Mutational analysis of a minibinder against a Ruegeria MarR family regulator

The target was a MarR family winged helix-turn-helix transcriptional regulator from Ruegeria.

Target sequence: MKNDLPTKFETEIWVAMNRATRRIQSDIGAALKNAGLPPLKWYDLLWSLERHGGQLRPYELAQDTIFEQSNLSHLSKRLAAEGLVEFVEFGSDRRGKVLKITSEGRDLRKRMWSIYGPMLHERLRAFRKVDGWQAFIEAEQDQANPD

Starting binder sequence: SSDKKIRFFLVLAAKVAIALALLFPDRDEEEDEEIADFFEYIAKLLKKDPKDITKSELKKVKKMQKKLLKKFLNR

Co-folded model of the target and the binder:
Amino acid sequence: MKNDLPTKFETEIWVAMNRATRRIQSDIGAALKNAGLPPLKWYDLLWSLERHGGQLRPYELAQDTIFEQSNLSHLSKRLAAEGLVEFVEFGSDRRGKVLKITSEGRDLRKRMWSIYGPMLHERLRAFRKVDGWQAFIEAEQDQANPD
Amino acid sequence: SSDKKIRFFLVLAAKVAIALALLFPDRDEEEDEEIADFFEYIAKLLKKDPKDITKSELKKVKKMQKKLLKKFLNR
Repeated sequence: MKNDLPTKFETEIWVAMNRATRRIQSDIGAALKNAGLPPLKWYDLLWSLERHGGQLRPYELAQDTIFEQSNLSHLSKRLAAEGLVEFVEFGSDRRGKVLKITSEGRDLRKRMWSIYGPMLHERLRAFRKVDGWQAFIEAEQDQANPD
Repeated sequence: SSDKKIRFFLVLAAKVAIALALLFPDRDEEEDEEIADFFEYIAKLLKKDPKDITKSELKKVKKMQKKLLKKFLNR
């Protein structure tokens, strides 16, 4: 029973990770809002489409987005109403709907990145000359894909 | 699976370094260097076969992490 509870070290990791995630998302969201730009979850959806050749089925989008996934269908419909994405319903094989980014969606993503990107770059300045990123990335990927 | 536990611990500790950098943007050069040194030491260990990582090296990671967490979480 006692061995089922986290140690102080595990608790500190959990707290730090959650606070860091919340803080950076809040800071980016505030910067985007101050620039008259949409919330970070719009960026997440648009970038997911862009990095996958410009289109994804809804279930693929849900698996790829990083931030909050609740109401993704509603967000997609909102972005479609804004002309940032479009639903492609008419395939020859009727595989269902595909969500496709528009040129306007790509333009918005780039404008959001012009604020988002520099904020990340500055936050991660401590790692600019670190010679260990590849070892970390490989180790992290091995954990995501266990034997 | 002792090897998997060691790698998991090291990856998690490296993520703490990243989390601190994201959480505390107003750092000076000494603080940046401490974060970078911590991450680099872990990355050095990640390059090794887990069987070659000593208990002393793992204890050093824990000590460095504790020092960093105490410094930043008491701000």

Every structure and binding effect described here was predicted by computation rather than measured.

1. The sequence containing A14G was predicted to bind the target about as tightly as the starting design, which remained the incumbent. In binder helix 1, Ala14 had rested against target Phe136, which glycine only grazed. Binder Val11 gained contact with that ring while Lys15 lost it. The alanine methyl group therefore seemed dispensable.

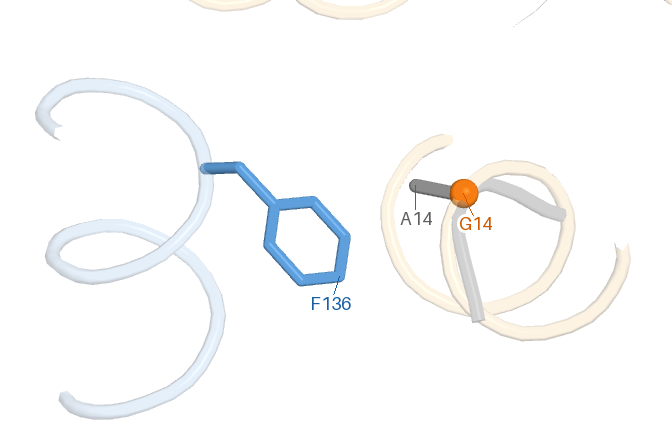
A14G beside target Phe136, with the old side chain in gray, the new one in orange and target residues in blue. These views use one predicted model apiece and draw its polar contacts as dashes; the description keeps to bonds found in a majority of the models.

2. Modeled next was K4S+V11E+A21V, which appeared to impair binding severely and was discarded. No reliable complex emerged. In binder helix 1, Lys4 had skimmed target Asp147, Val11 had lain against target Ala139, Glu140 and Gln143, and Ala21 had met target Phe127. Glutamate may have been repelled by target Glu140, or valine may have crowded the aromatic ring, but neither effect was isolated.

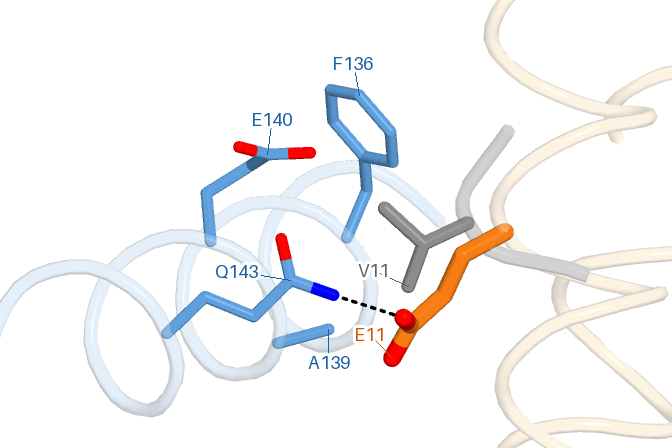
V11E with target Phe136, Ala139, Glu140 and Gln143.

3. The computation for F9Y+L22N+L23M gave far weaker binding, and the incumbent stood. The variant could not be placed with confidence. Of these helix 1 residues, binder Phe9 had made no consistent contact, Leu22 had touched target Leu124 and formed a backbone hydrogen bond with target Arg123, and Leu23 had lain along target Arg19, Ala20 and Arg23. Putting a polar asparagine beside target Leu124 was one plausible cause.

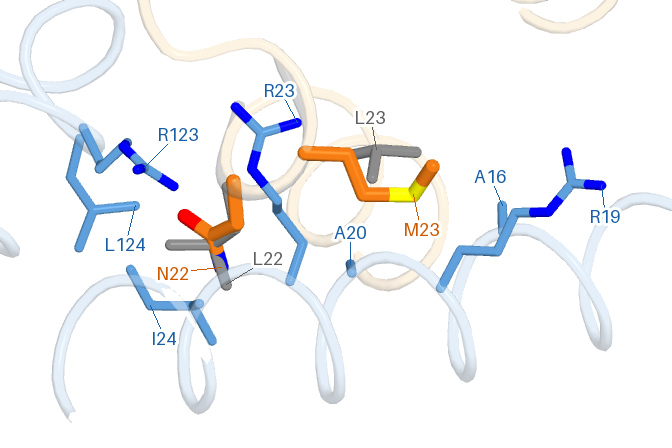
L22N and L23M, superimposed on the earlier design's pose, near target Arg19, Ala20, Arg23, Arg123 and Leu124.

4. Under A17S, predicted binding was essentially unaffected, and the mutation was not kept. Serine in binder helix 1 met target Phe127 just as alanine had. The site seemed to accommodate another small side chain, although the hydroxyl found no hydrogen-bonding partner on the target.

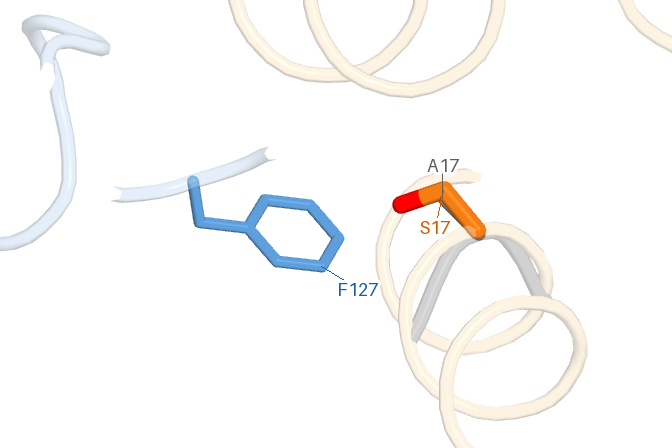
A17S beside target Phe127.

5. The sequence containing R7K+I53V+K62E+Q65M was expected to bind with roughly unchanged tightness and was not retained. In binder helix 1, Lys7 preserved the salt bridge to target Asp142, lost a backbone hydrogen bond with target Gln143 and touched target Ala139. Either cation could apparently pair with the aspartate. In binder helix 3, Met65 added target Ile13 to an existing contact with target Phe9, which binder Glu62 also brushed. Binder loop position 53 stayed clear of the interface.

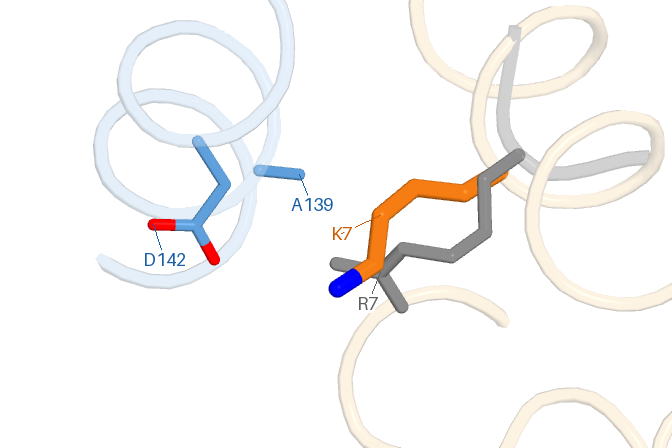
R7K with target Ala139 and Asp142.

6. When A14G+I18R+A43S+Q65M was modeled, it appeared to impair binding greatly and was rejected. Its binding mode was unresolved. Binder Ile18 in helix 1 had nestled among target Phe127, Trp133 and Phe136, while binder Ala43 in helix 2 had faced target Gly132. Because A14G and Q65M had been tolerated in earlier variants, the likeliest explanation was the cost of burying a charged arginine in that aromatic cluster, though serine could have contributed.

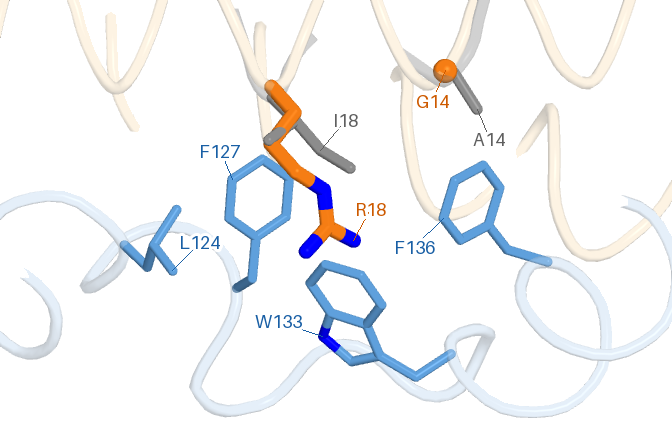
I18R and A14G, superimposed on the earlier design's pose, with target Leu124, Phe127, Trp133 and Phe136.

7. Much weaker binding was computed for R27S+F39I+E40L, leaving the incumbent in place. No dependable pose was found. Binder Arg27, in the loop after helix 1, had made hydrogen bonds involving the backbone with target Arg123 and Arg125. In binder helix 2, Phe39 had spanned target Phe127, Val130, Gly132, Trp133 and Phe136, and Glu40 had hydrogen-bonded to the backbone of target Asp131. The smaller, branched isoleucine may have filled this broad site poorly, with the loss of polar side chains possibly adding to the damage.

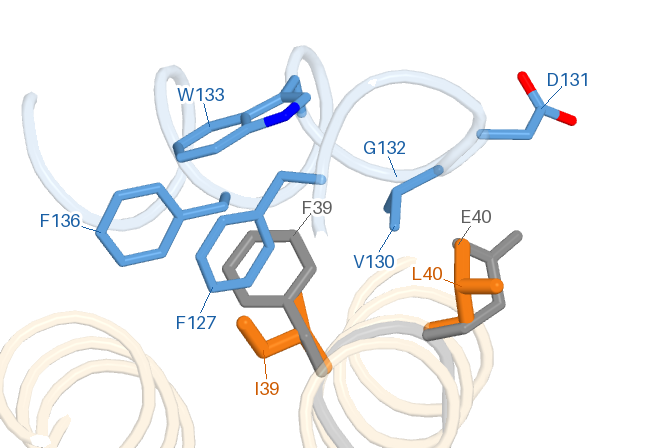
F39I and E40L, superimposed on the earlier design's pose, with target Phe127, Val130, Asp131, Trp133 and Phe136.

8. With K5A+V11I+Q65M+L69F, predicted binding was about the same, and the incumbent was kept. Binder Ile11 retained valine's contacts with target Ala139, Glu140 and Gln143, Met65 still met target Phe9, and Ala5 remained uninvolved. In binder helix 3, Phe69 newly reached target Phe9, Glu12, Ile13 and Ala16. Elsewhere, binder Glu40 gained a hydrogen bond to the target Gly132 backbone, and binder Arg7 lost one with target Gln143. The wider contact surface brought no evident benefit.

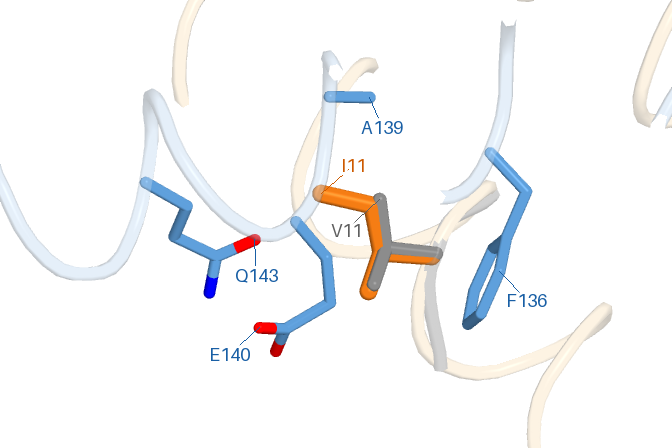
V11I with target Phe136, Ala139, Glu140 and Gln143.

9. The sequence containing L12M was predicted to bind about as tightly as the incumbent and did not replace it. Leu12 in binder helix 1 had leaned on target Ile13, whereas the more flexible methionine made only glancing contact. Close packing there seemed to contribute little.

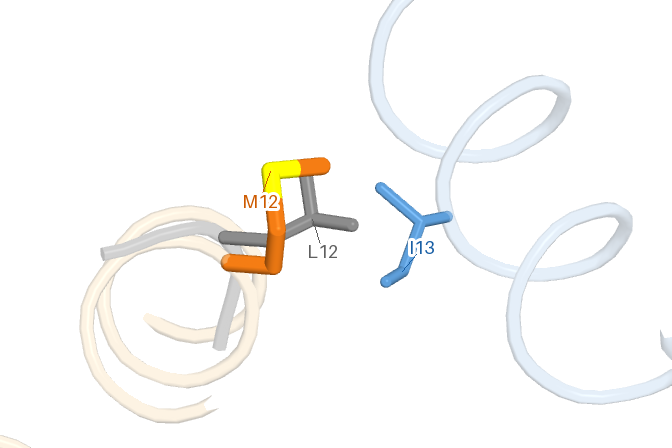
L12M beside target Ile13.

10. In the model, V11T+A14L+R27I appeared to impair binding sharply, and it was dropped. The complex was too uncertain to interpret. Leucine may have been too large for the space between binder position 14 and target Phe136, where alanine and glycine had both fitted. However, the variant also put a hydroxyl at binder position 11, near target Ala139, and removed the arginine that bonded to the target Arg123 backbone.

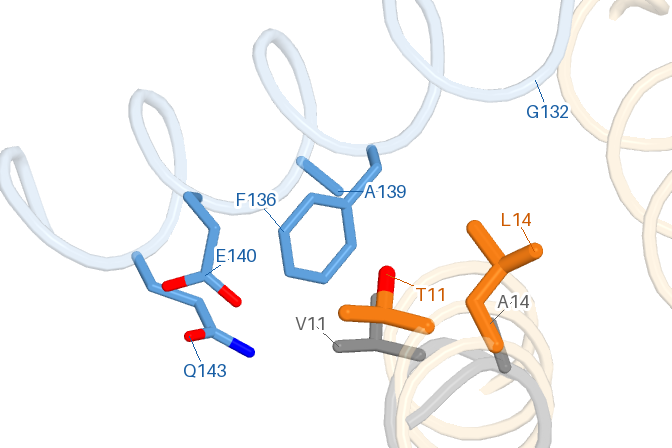
V11T and A14L with target Phe136, Ala139, Glu140 and Gln143.

11. Computed binding for I18V+R27L+I35L was largely unaltered, and the variant was set aside. Binder Val18 kept target Phe127 but no longer reached Trp133 or Phe136. Binder Leu35 in helix 2 likewise kept target Phe127 while losing Ala126. Binder Leu27 retained the backbone hydrogen bond with target Arg125 and lost the bond to target Arg123, but it also removed a positive charge from beside Arg125, which may have compensated. Smaller gains and losses occurred elsewhere. Arginine was thus not essential at binder position 27.

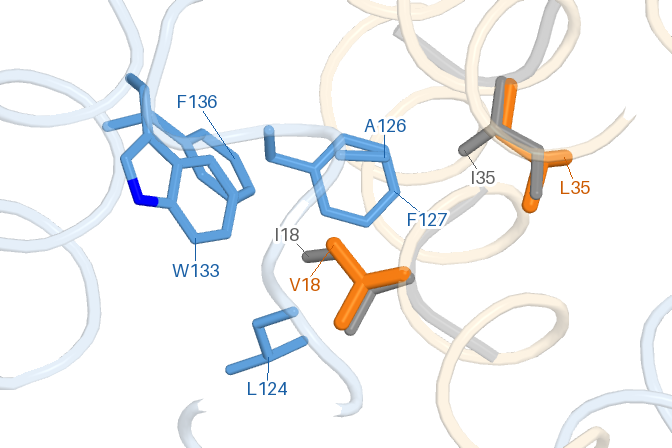
I18V and I35L with target Ala126, Phe127, Trp133 and Phe136.

12. Under K47M, binding was expected to be much the same, and the incumbent stayed. Methionine in binder helix 2 touched target Ala135 as lysine had, suggesting that this contact needed no charge. Separately, binder Lys15 lost contact with target Met17.

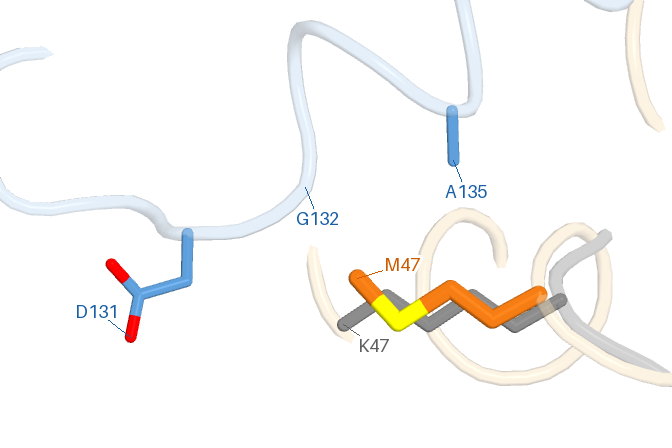
K47M with target Asp131, Gly132 and Ala135.

13. The sequence containing R7K+A17G+F39M was predicted to bind far more loosely and was discarded. No trustworthy arrangement was obtained. R7K had been tolerated in variant 5, which directed suspicion toward binder positions 17 and 39, both previously touching target Phe127. Glycine could have loosened helix 1, and methionine lacked the broad ring that had covered the target's aromatic cluster.

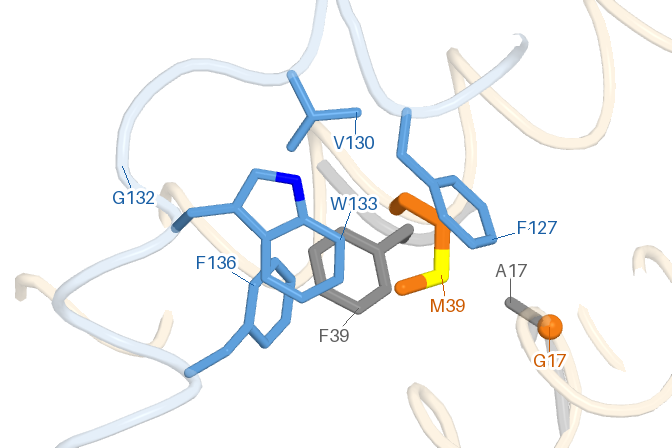
F39M and A17G with target Phe127, Val130, Trp133 and Phe136.

14. Modeling of A17L+A19P+R27W+L69I indicated severely impaired binding, and none of these mutations was kept. The binder's position was left undetermined. Proline at binder position 19, where alanine had met target Met17, probably distorted helix 1, since it cannot donate a backbone hydrogen bond. Leucine beside target Phe127 and tryptophan near target Arg123 and Arg125 might also have clashed. Binder Leu69 had made no stable contact.

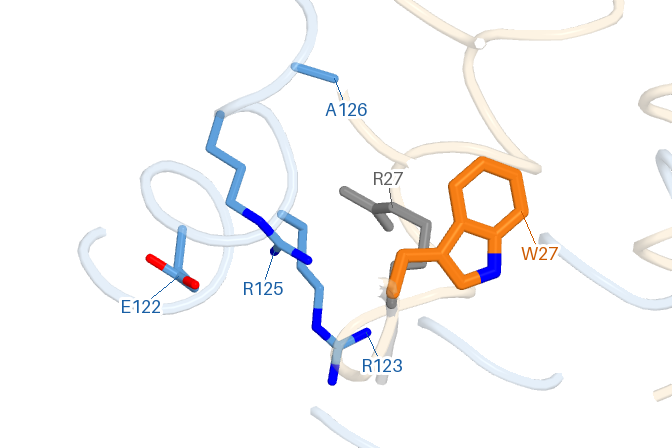
R27W with target Glu122, Arg123, Arg125 and Ala126.

15. Weaker binding was computed for I42V+A43P+Q65M, so the incumbent was retained. The prediction did not settle on a pose. Binder Ile42 had no regular partner on the target, and Q65M had been tolerated before. Proline was the main suspect, as it could have kinked binder helix 2 where Ala43 approached target Gly132.

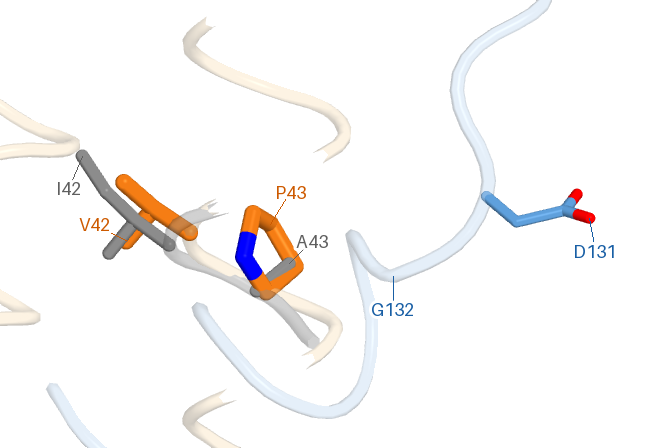
A43P and I42V with target Asp131 and Gly132.

16. Under V16A+L23E+A43T, predicted binding was better, and this variant became the incumbent. Binder Glu23 preserved leucine's contacts with target Arg19, Ala20 and Arg23 and added a salt bridge to Arg19. Binder Ala16 made lighter contact with target Ile13 than valine had, while Thr43 still met target Gly132. Matching an acid to this basic patch was the most apparent explanation, although it was not tested alone.

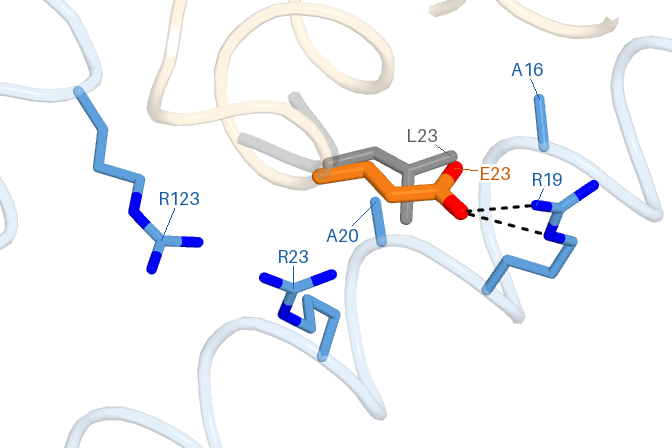
L23E with target Arg19, Ala20, Arg23 and Arg123.

17. The sequence containing F39W was predicted to bind more tightly and became the new incumbent. Tryptophan in binder helix 2 kept the contacts with target Phe127, Trp133 and Phe136, exchanged Val130 for Gly132, and hydrogen-bonded to the backbone of target Asp131. Binder Leu12 also reached target Glu10. This single mutation suggested that the site suited a large aromatic ring with a hydrogen-bond donor, consistent with the losses in variants carrying isoleucine or methionine there.

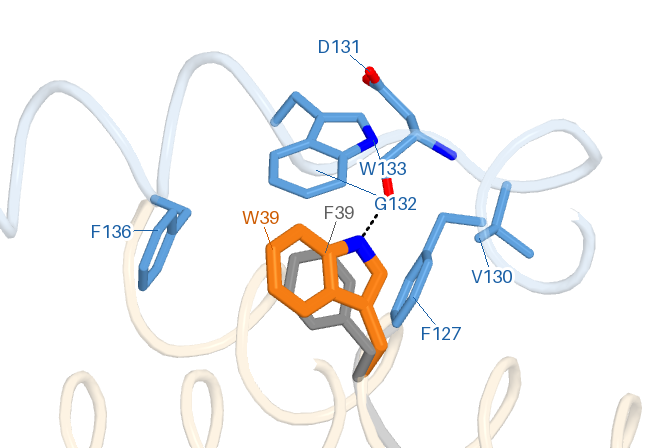
F39W with target Phe127, Val130, Asp131, Gly132, Trp133 and Phe136.

18. When modeled, S2K+K62E+Q65K+L69M appeared to enhance binding, and it was adopted. In binder helix 3, Lys65 kept glutamine's contact with target Ile13, added target Phe9 and formed a salt bridge with target Glu12. Binder Met69 only skirted target Glu12 and Ala16, where leucine had pressed against Glu12. Binder positions 2 and 62 made no lasting contact. Elsewhere, binder Lys4 hydrogen-bonded to the target Asn145 backbone, and binder Phe8 met target Glu10. The new charge pair may explain the gain, but the mutations were not separated.

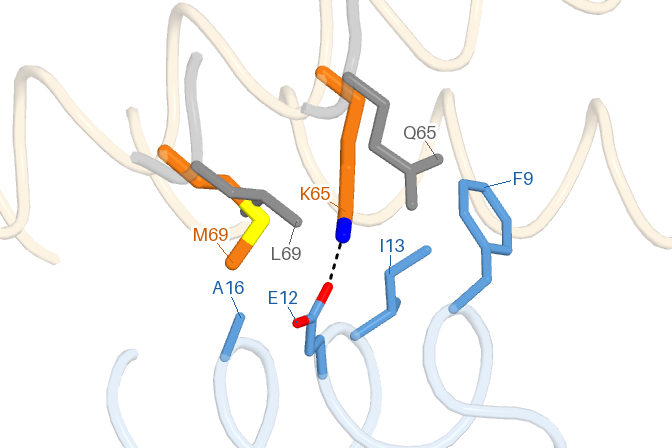
Q65K and L69M with target Phe9, Glu12, Ile13 and Ala16.

The best design overall was variant 18, carrying S2K+V16A+L23E+F39W+A43T+K62E+Q65K+L69M. It was predicted to bind far better than the starting design, with a confidently modeled interface.

Final binder sequence: SKDKKIRFFLVLAAKAAIALALEFPDRDEEEDEEIADFWEYITKLLKKDPKDITKSELKKVEKMKKKLMKKFLNR

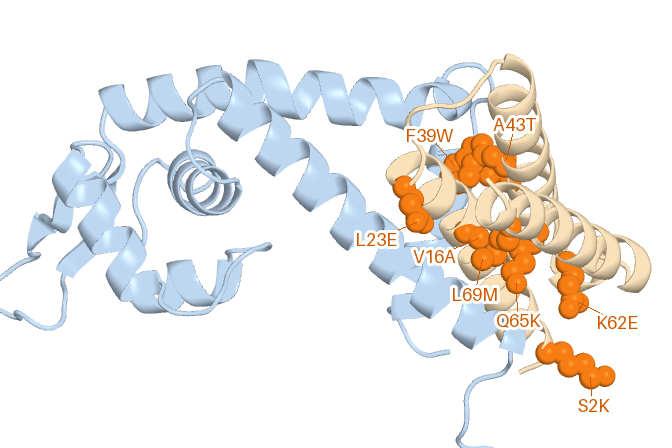
The final complex, with the target in pale blue, the binder in pale orange and side chains differing from the start as orange spheres.

The predictions favored a hydrophobic center built around target Phe127, Trp133 and Phe136. Tryptophan was preferred at binder position 39, although its hydrogen bond to target Asp131 did not persist in the final model. It was supported by aliphatic residues at binder positions 18 and 35 and small ones at 14, 17 and 21, with Leu22 against target Leu124 and Val11 against target Ala139.

Around this center, the predictions favored complementary charges. Binder Glu23 paired with target Arg19 and binder Lys65 with target Glu12, both introduced in improved combinations. Binder Arg7, Lys15 and Asp32 retained their salt bridges to target Asp142, Glu140 and Arg125, respectively. Features to avoid, all inferred from combined mutations, were proline within the contacting helices, charged or polar residues at binder positions 18 and 22, an acid at 11, bulk at the small positions, and loss of the aromatic ring at 39.